# Designing a minibinder against a pyridoxamine 5'-phosphate oxidase N-terminal domain protein

The target is a pyridoxamine 5'-phosphate oxidase N-terminal domain-containing protein from the Terrabacteria group, and the sequence may cover only one domain.

Target sequence: MARRLMNASPLCSLATVTPGGRAHINHMYFAWTDRFEVVWISDPDSLHSRNLTGNRSAAVTIYASNQVWGKPDRGIQLFGTAAVTASPEAPRAYGKRFRDFDAGSNDLPYYRFRPRTVKLFDERSLAGGTLVTARVTRDGLAWLKTEVWA

Starting minibinder, 74 residues: MLSKLRRRAFRALEAAVAMLEEFLPEPQRRLLRAALSGDDSDEILSYSEDEDEDGNVSATFEITPEAEERLRRS

Co-folded model of the target and the binder:
Amino acid sequence: MARRLMNASPLCSLATVTPGGRAHINHMYFAWTDRFEVVWISDPDSLHSRNLTGNRSAAVTIYASNQVWGKPDRGIQLFGTAAVTASPEAPRAYGKRFRDFDAGSNDLPYYRFRPRTVKLFDERSLAGGTLVTARVTRDGLAWLKTEVWA
Amino acid sequence: MLSKLRRRAFRALEAAVAMLEEFLPEPQRRLLRAALSGDDSDEILSYSEDEDEDGNVSATFEITPEAEERLRRS
């Protein structure tokens, strides 16, 4: 269920915080791990990369852009922190998802987003107006709350 | 309307637990199964409703601080 939400699109939206405390958003191709981590490659001089240098707070959302108004929707929002990573898990996850990526010629750093909390909805499984919040744990997702909007 | 919304929220909670089941830590899975069966539900779950100034109503089941503390110890 939650794995399907992570696979809804190869693109995600990343929210970062500028030095002035304002929201910033960008799109990027990403890979992900069974711990719901999000991995990507970026130029360290890009605005979102510079934002993360000064403030690691970040959020990620994933949903399919071809969802149709009036049909069941689903999506996942992840809240946590992001930074440059030297972990070998990052290139492994990225290469597994993007098999044509030439890691040997890559000079750009890998970034890893580590979620603390996720919010998800899936109108097929949860009915409309239902939002589920869970904490990311070492071994999975711990339920925190379920909200129903009338 | 309140009892209807509470029952709807409880069914949504049941669906959420089922959806997350394979990811739930074993101690929490057992705790939530007990609460959904009616055992110690007030010790595990907190229920609330909120209505905004436009009349939009939400109903929430949330893990209690007591239950969360028990899970940290397990």

The site combines the target's C-terminal strand, around Trp143 to Trp149, with a neighbouring surface formed by its N-terminus and residues such as Phe36, Leu120 and Leu126. The binder pairs its second strand with that target strand and lays its first helix alongside.

All structures and outcomes here are computed predictions for this interface, not measurements. Each candidate carries mutations in the binder and is compared with the parent, the best design so far.

## Around the target's Trp143

Candidate 1 combines Q28N and E68A. The binder's Gln28 rests on target Ala142 and Trp143 and hydrogen-bonds to the Trp143 backbone, while its Glu68 forms a salt bridge with target Arg135. The candidate ranks lower. Neither replacement keeps a steady contact, probably because asparagine lacks the reach and alanine the charge.

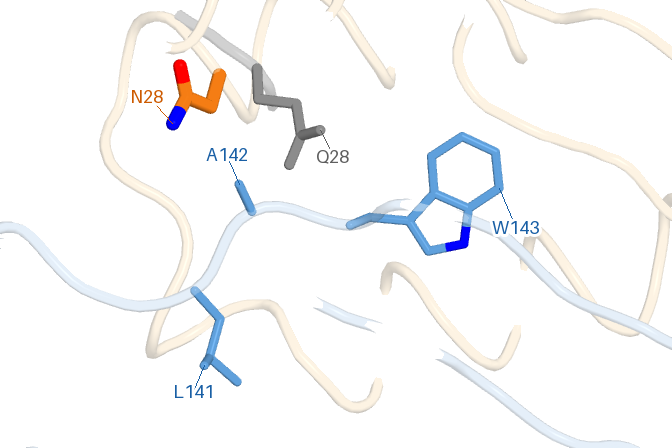
Q28N beside target Leu141, Ala142 and Trp143, with the old side chain gray, the new one orange and the target's residues blue. These views use one predicted model apiece and draw its polar contacts as dashes; the text counts only contacts that most of the models share.

Candidate 2 makes M19S, L24R, L32E and S58Q. Binder Met19 lies against target Met1, Leu120 and Leu126; binder Leu24 grazes target Leu141 and Trp143; and binder Leu32 and Ser58 touch target Trp143 and Trp149, respectively. It is expected to be a much weaker binder. Ser19 keeps only Met1, Glu32 hardly reaches Trp143, and the binder's Phe23 loses much of its packing. Lost hydrophobic cover likely outweighs Gln58's new hydrogen bond to target Glu147.

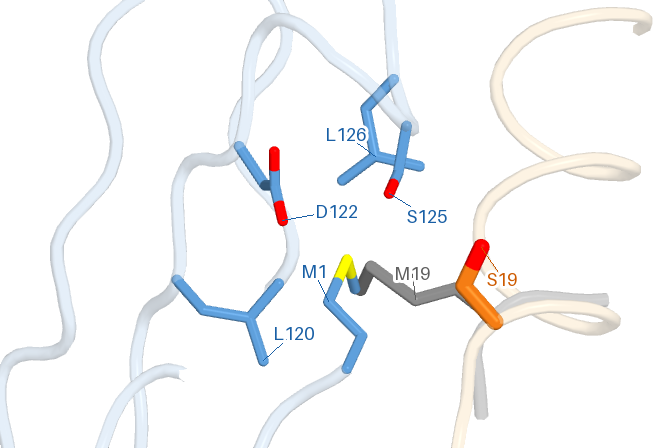
M19S with target Met1, Leu120, Asp122, Ser125 and Leu126.

Candidate 3 pairs L13M, at a residue touching target Trp143, with L24V, at the interface's fringe. These are predicted to destabilize the complex. Met13 still meets Trp143 and binder Val17 joins it, but binder Pro25 and Gln28 lose packing on target Ala142 and Trp143, respectively. The shorter Val24 may support that corner less well.

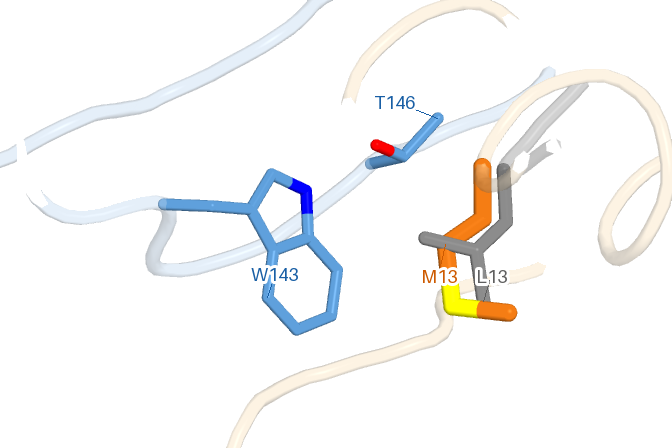
L13M with target Trp143 and Thr146.

Candidate 4 introduces L13E and A59E, replacing that same leucine and an alanine whose backbone pairs with target Val148. It ranks far lower, and no reliable placement emerges. Burying carboxylates against hydrophobic surface is a plausible cause.

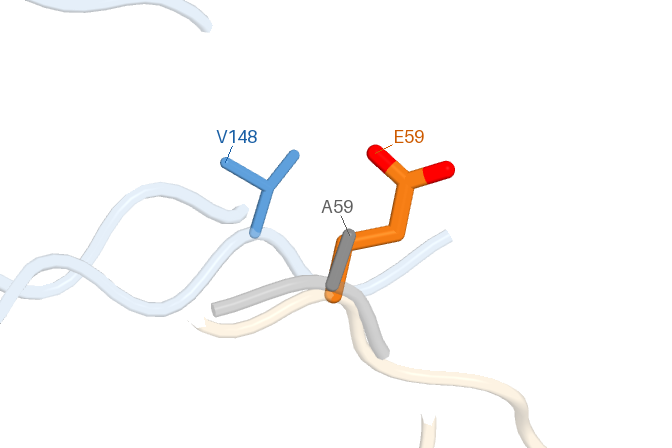
A59E next to target Val148.

## The first helix and its neighbours

Candidate 5 carries M19F and P25V. Binder Met19 sits on the target's Met1, Leu120 and Leu126, and binder Pro25 on its Ala142. The pair is predicted to stabilize the complex, making this the new parent. Phe19 keeps methionine's partners, adds target Ala2, Leu5, Asp122 and Ser125, and forms a backbone hydrogen bond with Ala2. Val25 touches target Asp139 and Gly140 and bonds to the Leu141 backbone, while binder Glu22 gains a salt bridge to target Arg3. The ring probably fills its hollow better, and valine supplies the backbone NH that proline lacks, but their shares cannot be separated.

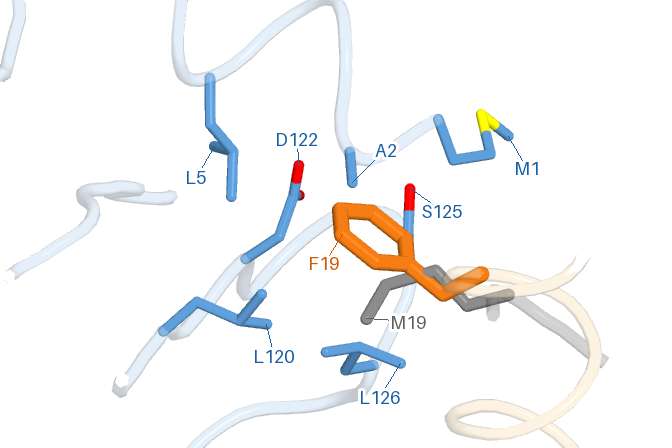
M19F among target Met1, Ala2, Leu5, Leu120, Asp122, Ser125 and Leu126.

In candidate 6, R8A removes an arginine that leans on target Val148 and hydrogen-bonds to the Trp149 backbone, and E62K changes a glutamate touching target Lys145. A weaker binder is expected. Ala8 only brushes Val148, and Lys62 puts like charges side by side; either could be responsible.

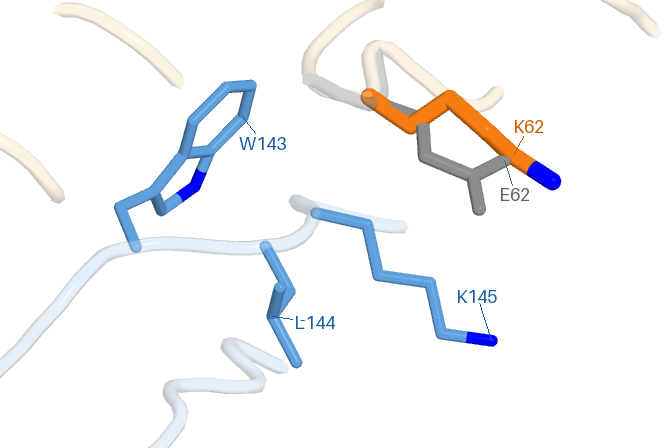
E62K near target Trp143, Leu144 and Lys145.

Candidate 7 combines E22P, F23Y, D39I and A59G. Binder Glu22 bridges to target Arg3, and binder Phe23 nestles among target Ala2, Arg3, Asp34, Phe36 and Leu141. The binder's Asp39 has no steady contact, and its Ala59 pairs with target Val148. The candidate ranks far lower, without a dependable bound structure. Proline is a likely suspect, since it removes the charge and can distort the helix.

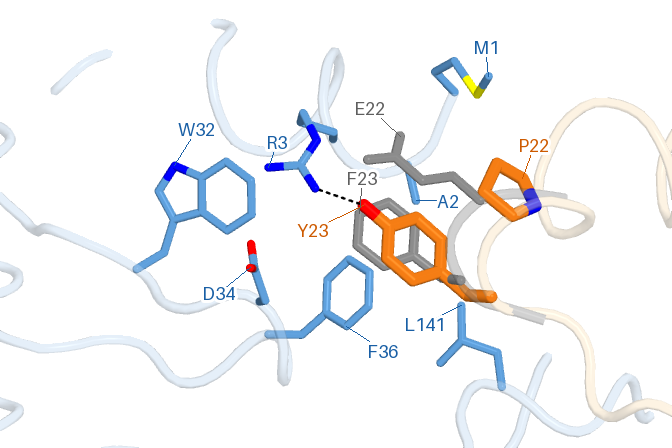
F23Y and E22P with target Ala2, Arg3, Asp34, Phe36 and Leu141.

Candidate 8 applies A15W, where alanine skims target Ser125 and Leu126, and E22L, at the partner of target Arg3. The predicted destabilization is large. Trp15 reaches target Leu126 and Ala127, but the salt bridge and binder Phe19's backbone bond disappear. The bulky indole may also shift the helix.

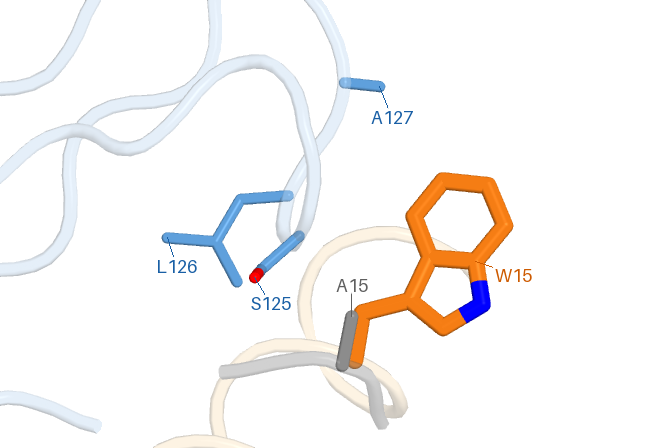
A15W beside target Ser125, Leu126 and Ala127.

Candidate 9 makes R8G, L20Y, F23V and F61L. Binder Arg8 holds target Val148 and Trp149, binder Phe23 occupies the pocket by target Phe36, and binder Leu20 and Phe61 both touch target Trp143. It is expected to be a far weaker binder. Leu61 keeps its contacts, but Gly8 has none that last, Val23 retains only target Leu141, and Tyr20 turns toward target Met1, Ala2 and Leu120. The helix seems to lose its grip at both ends.

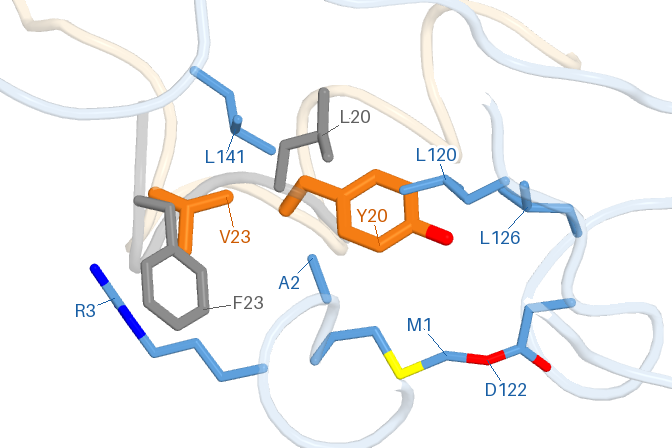
F23V and L20Y with target Met1, Ala2, Arg3, Leu120 and Leu141.

Candidate 10 pairs A16T, at a residue touching target Val132, with F23Y in the Phe36 pocket. It ranks about level with the parent, which stays. Thr16 adds a hydrogen bond to target Thr146 and Tyr23 one to target Arg3, while binder Phe19 loses its backbone bond. Both side chains appear to fit, with no net gain.

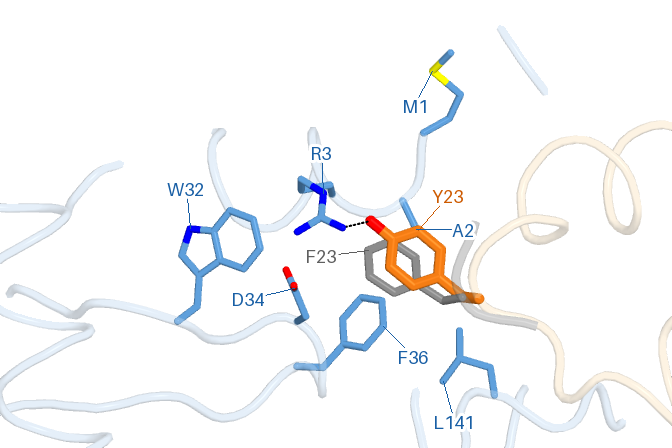
F23Y with target Ala2, Arg3, Asp34, Phe36 and Leu141.

## Helix and paired strand together

Candidate 11 carries A16L, F19W, A59P and E62R. The old binder residues meet, respectively, the target's Val132, Leu120 hollow, Val148 backbone and Lys145. It ranks far lower and cannot be placed with confidence. Proline cannot donate a strand-pairing hydrogen bond, and the larger helix residues may crowd the target.

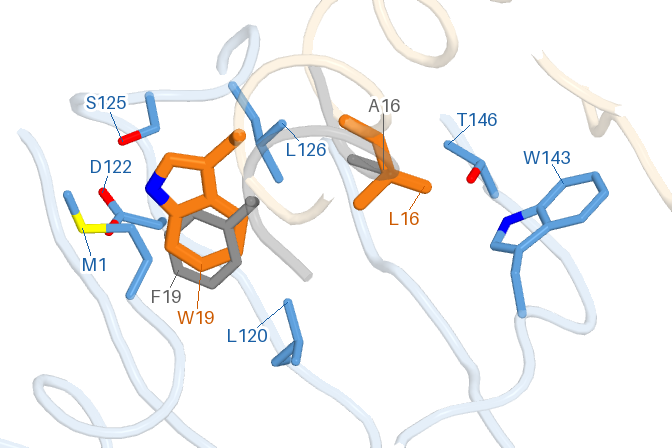
F19W and A16L with target Met1, Leu120, Leu126, Trp143 and Thr146.

Candidate 12 brings R8F, A16I, L32A and E62F, at positions touching target Val148, Val132, Trp143 and Lys145, in that order. A much weaker binder is expected, with an uncertain bound structure. Losing arginine's hydrogen bond, crowding position 16 or uncovering Trp143 could each contribute.

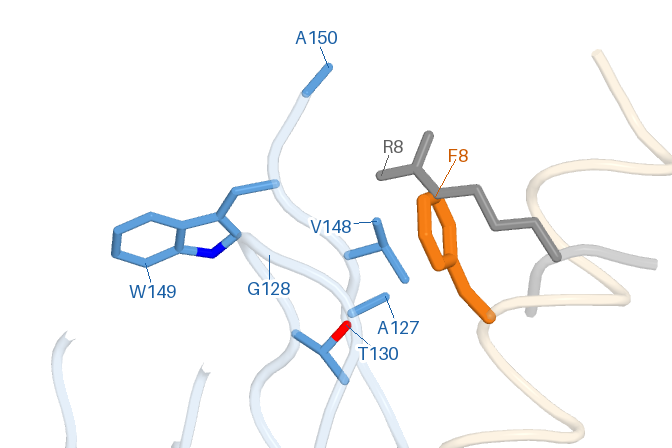
R8F near target Thr130, Val148, Trp149 and Ala150.

Candidate 13 combines F23L, L45F, F61G and E62D. Binder Phe23 fills the Phe36 pocket, binder Leu45 and Phe61 flank target Trp143, and binder Glu62 meets target Lys145. The set is predicted to destabilize the complex severely, leaving no trustworthy arrangement. Glycine at 61 probably opens a cavity and loosens the strand, though it is not tested alone.

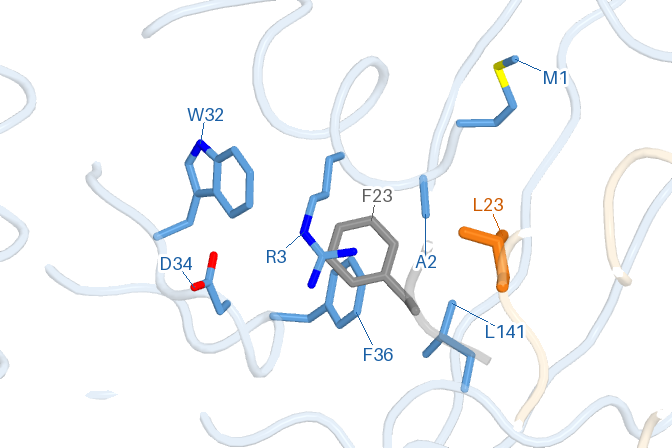
F23L with target Ala2, Arg3, Asp34, Phe36 and Leu141.

Candidate 14 makes R8M, F19W, V57L and T60R. Binder Arg8 and Phe19 hold the helix at target Val148 and the Leu120 hollow; binder Val57 pairs with target Ala150, and binder Thr60 touches target Lys145 and Glu147. It ranks lower. Leu57 keeps the pairing and Arg60 gains a salt bridge to Glu147, but Met8 loses the hydrogen bond, Trp19 loses target Ala2 and Leu126, and binder Glu22's bridge breaks. The helix's losses seem to dominate.

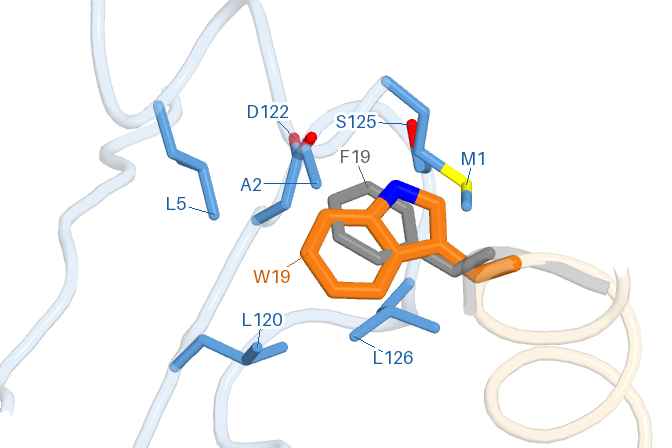
F19W among target Met1, Ala2, Leu5, Leu120, Asp122, Ser125 and Leu126.

Candidate 15 applies A59G and I63L, where the binder's backbone pairs with target Val148 and Leu144, and Ile63 also touches target Trp143. Predicted stability is essentially unchanged, so the parent stays. Gly59 keeps its pairing and Leu63 keeps Trp143. The Leu144 contacts and binder Glu68's salt bridge vanish, suggesting that this end of the interface is forgiving.

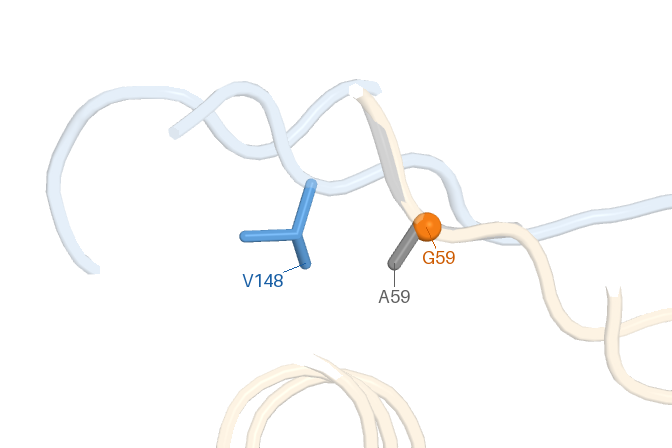
A59G next to target Val148.

Candidate 16 carries L20H, F23Y, N56D and F61H. Binder Leu20 and Phe61 touch target Trp143, binder Phe23 sits by target Phe36, and binder Asn56 touches target Trp149. It ranks far lower, with no convincing placement. Since Tyr23 is tolerated in candidate 10, polar histidines around Trp143 are likelier culprits.

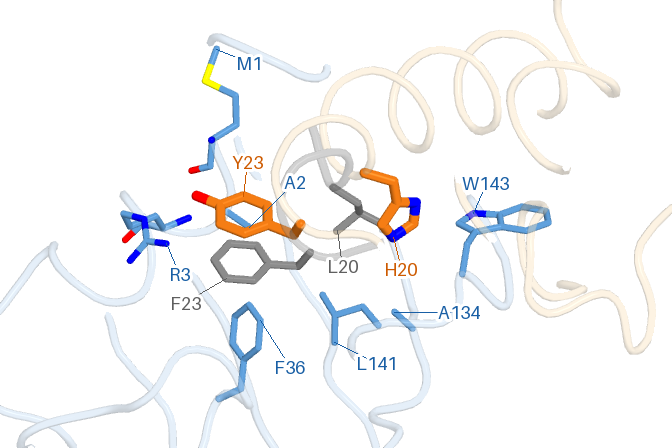
F23Y and L20H, laid onto the parent's pose, with target Arg3, Phe36, Leu141 and Trp143.

Candidate 17 combines A16T, S58R, A59G and I63L, whose old residues contact target Val132, Trp149, Val148 and Trp143/Leu144, respectively. It is expected to be a stronger binder and becomes the parent. Thr16 hydrogen-bonds to target Thr146, and Arg58 lies on Trp149 while forming a salt bridge with target Glu147. Binder Leu5 also gains target Val148 and Ala150. The other mutations appeared in neutral candidates, which points to Arg58, but cooperation with Thr16 remains possible.

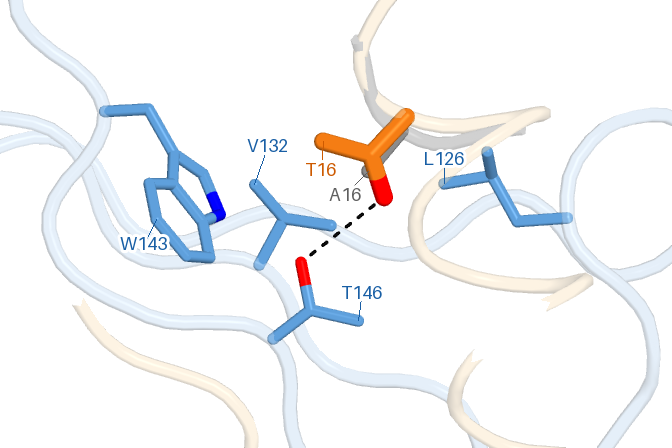
A16T with target Leu126, Val132, Trp143 and Thr146.

Candidate 18 makes L13F, E22A, F23L and Q28G. Binder Leu13 and Gln28 contact target Trp143, binder Glu22 bridges to target Arg3, and binder Phe23 fills the Phe36 pocket. It ranks below its parent. Phe13 and Leu23 keep most of the packing, but Ala22 and Gly28 hold no steady contact, and binder Arg8 loses its hydrogen bond. The missing polar links are a likely cost.

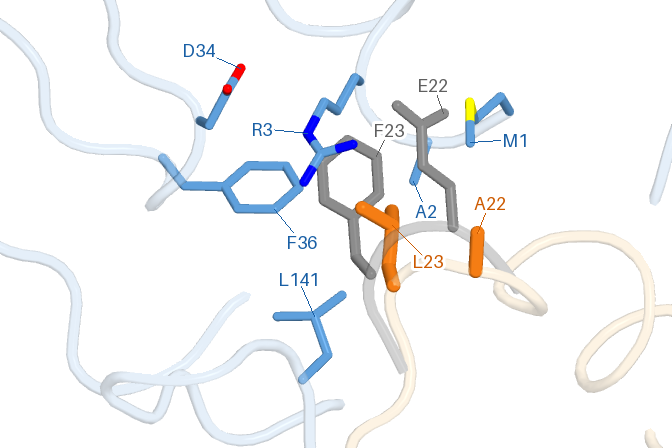
F23L and E22A with target Ala2, Arg3, Asp34, Phe36 and Leu141.

## What the target wants

The best design is candidate 17, which carries A16T, M19F, P25V, S58R, A59G and I63L and ranks far higher than the start, with a confidently predicted interface.

Final sequence: MLSKLRRRAFRALEATVAFLEEFLVEPQRRLLRAALSGDDSDEILSYSEDEDEDGNVRGTFELTPEAEERLRRS

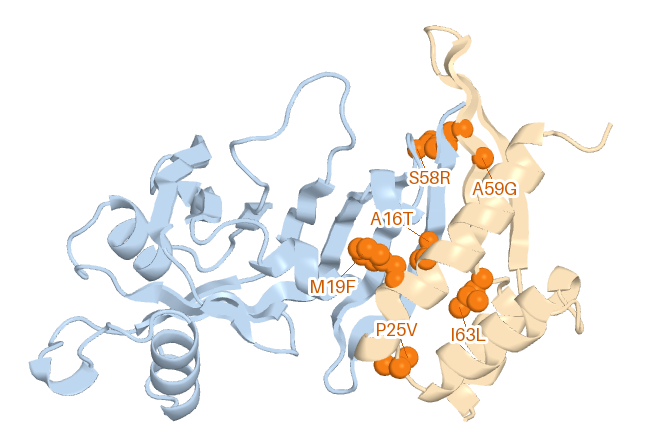
The final complex, with the target pale blue, the binder pale orange and side chains that differ from the start as orange spheres.

The predictions favor a binder strand paired with the target's C-terminal strand, with hydrophobic residues at binder positions 13, 20, 32, 45, 61 and 63 surrounding target Trp143. They favor phenylalanine at binder position 19 for the Leu120 hollow, phenylalanine or tyrosine at 23 for the Phe36 pocket, and a backbone donor such as valine at 25. Positions 16 and 59 appear to need small residues.

At the rim, the predictions favor long polar binder side chains: Arg8 for the target's Trp149 backbone, Glu22 for its Arg3, Gln28 for its Trp143 backbone and Arg58 for its Glu147. They disfavor proline in the first helix or paired strand, charged or polar replacements in the Trp143 cluster, tryptophan at binder positions 15 and 19, and positive charge facing target Lys145. All of these preferences come from mutations made in combination, so each is an inference.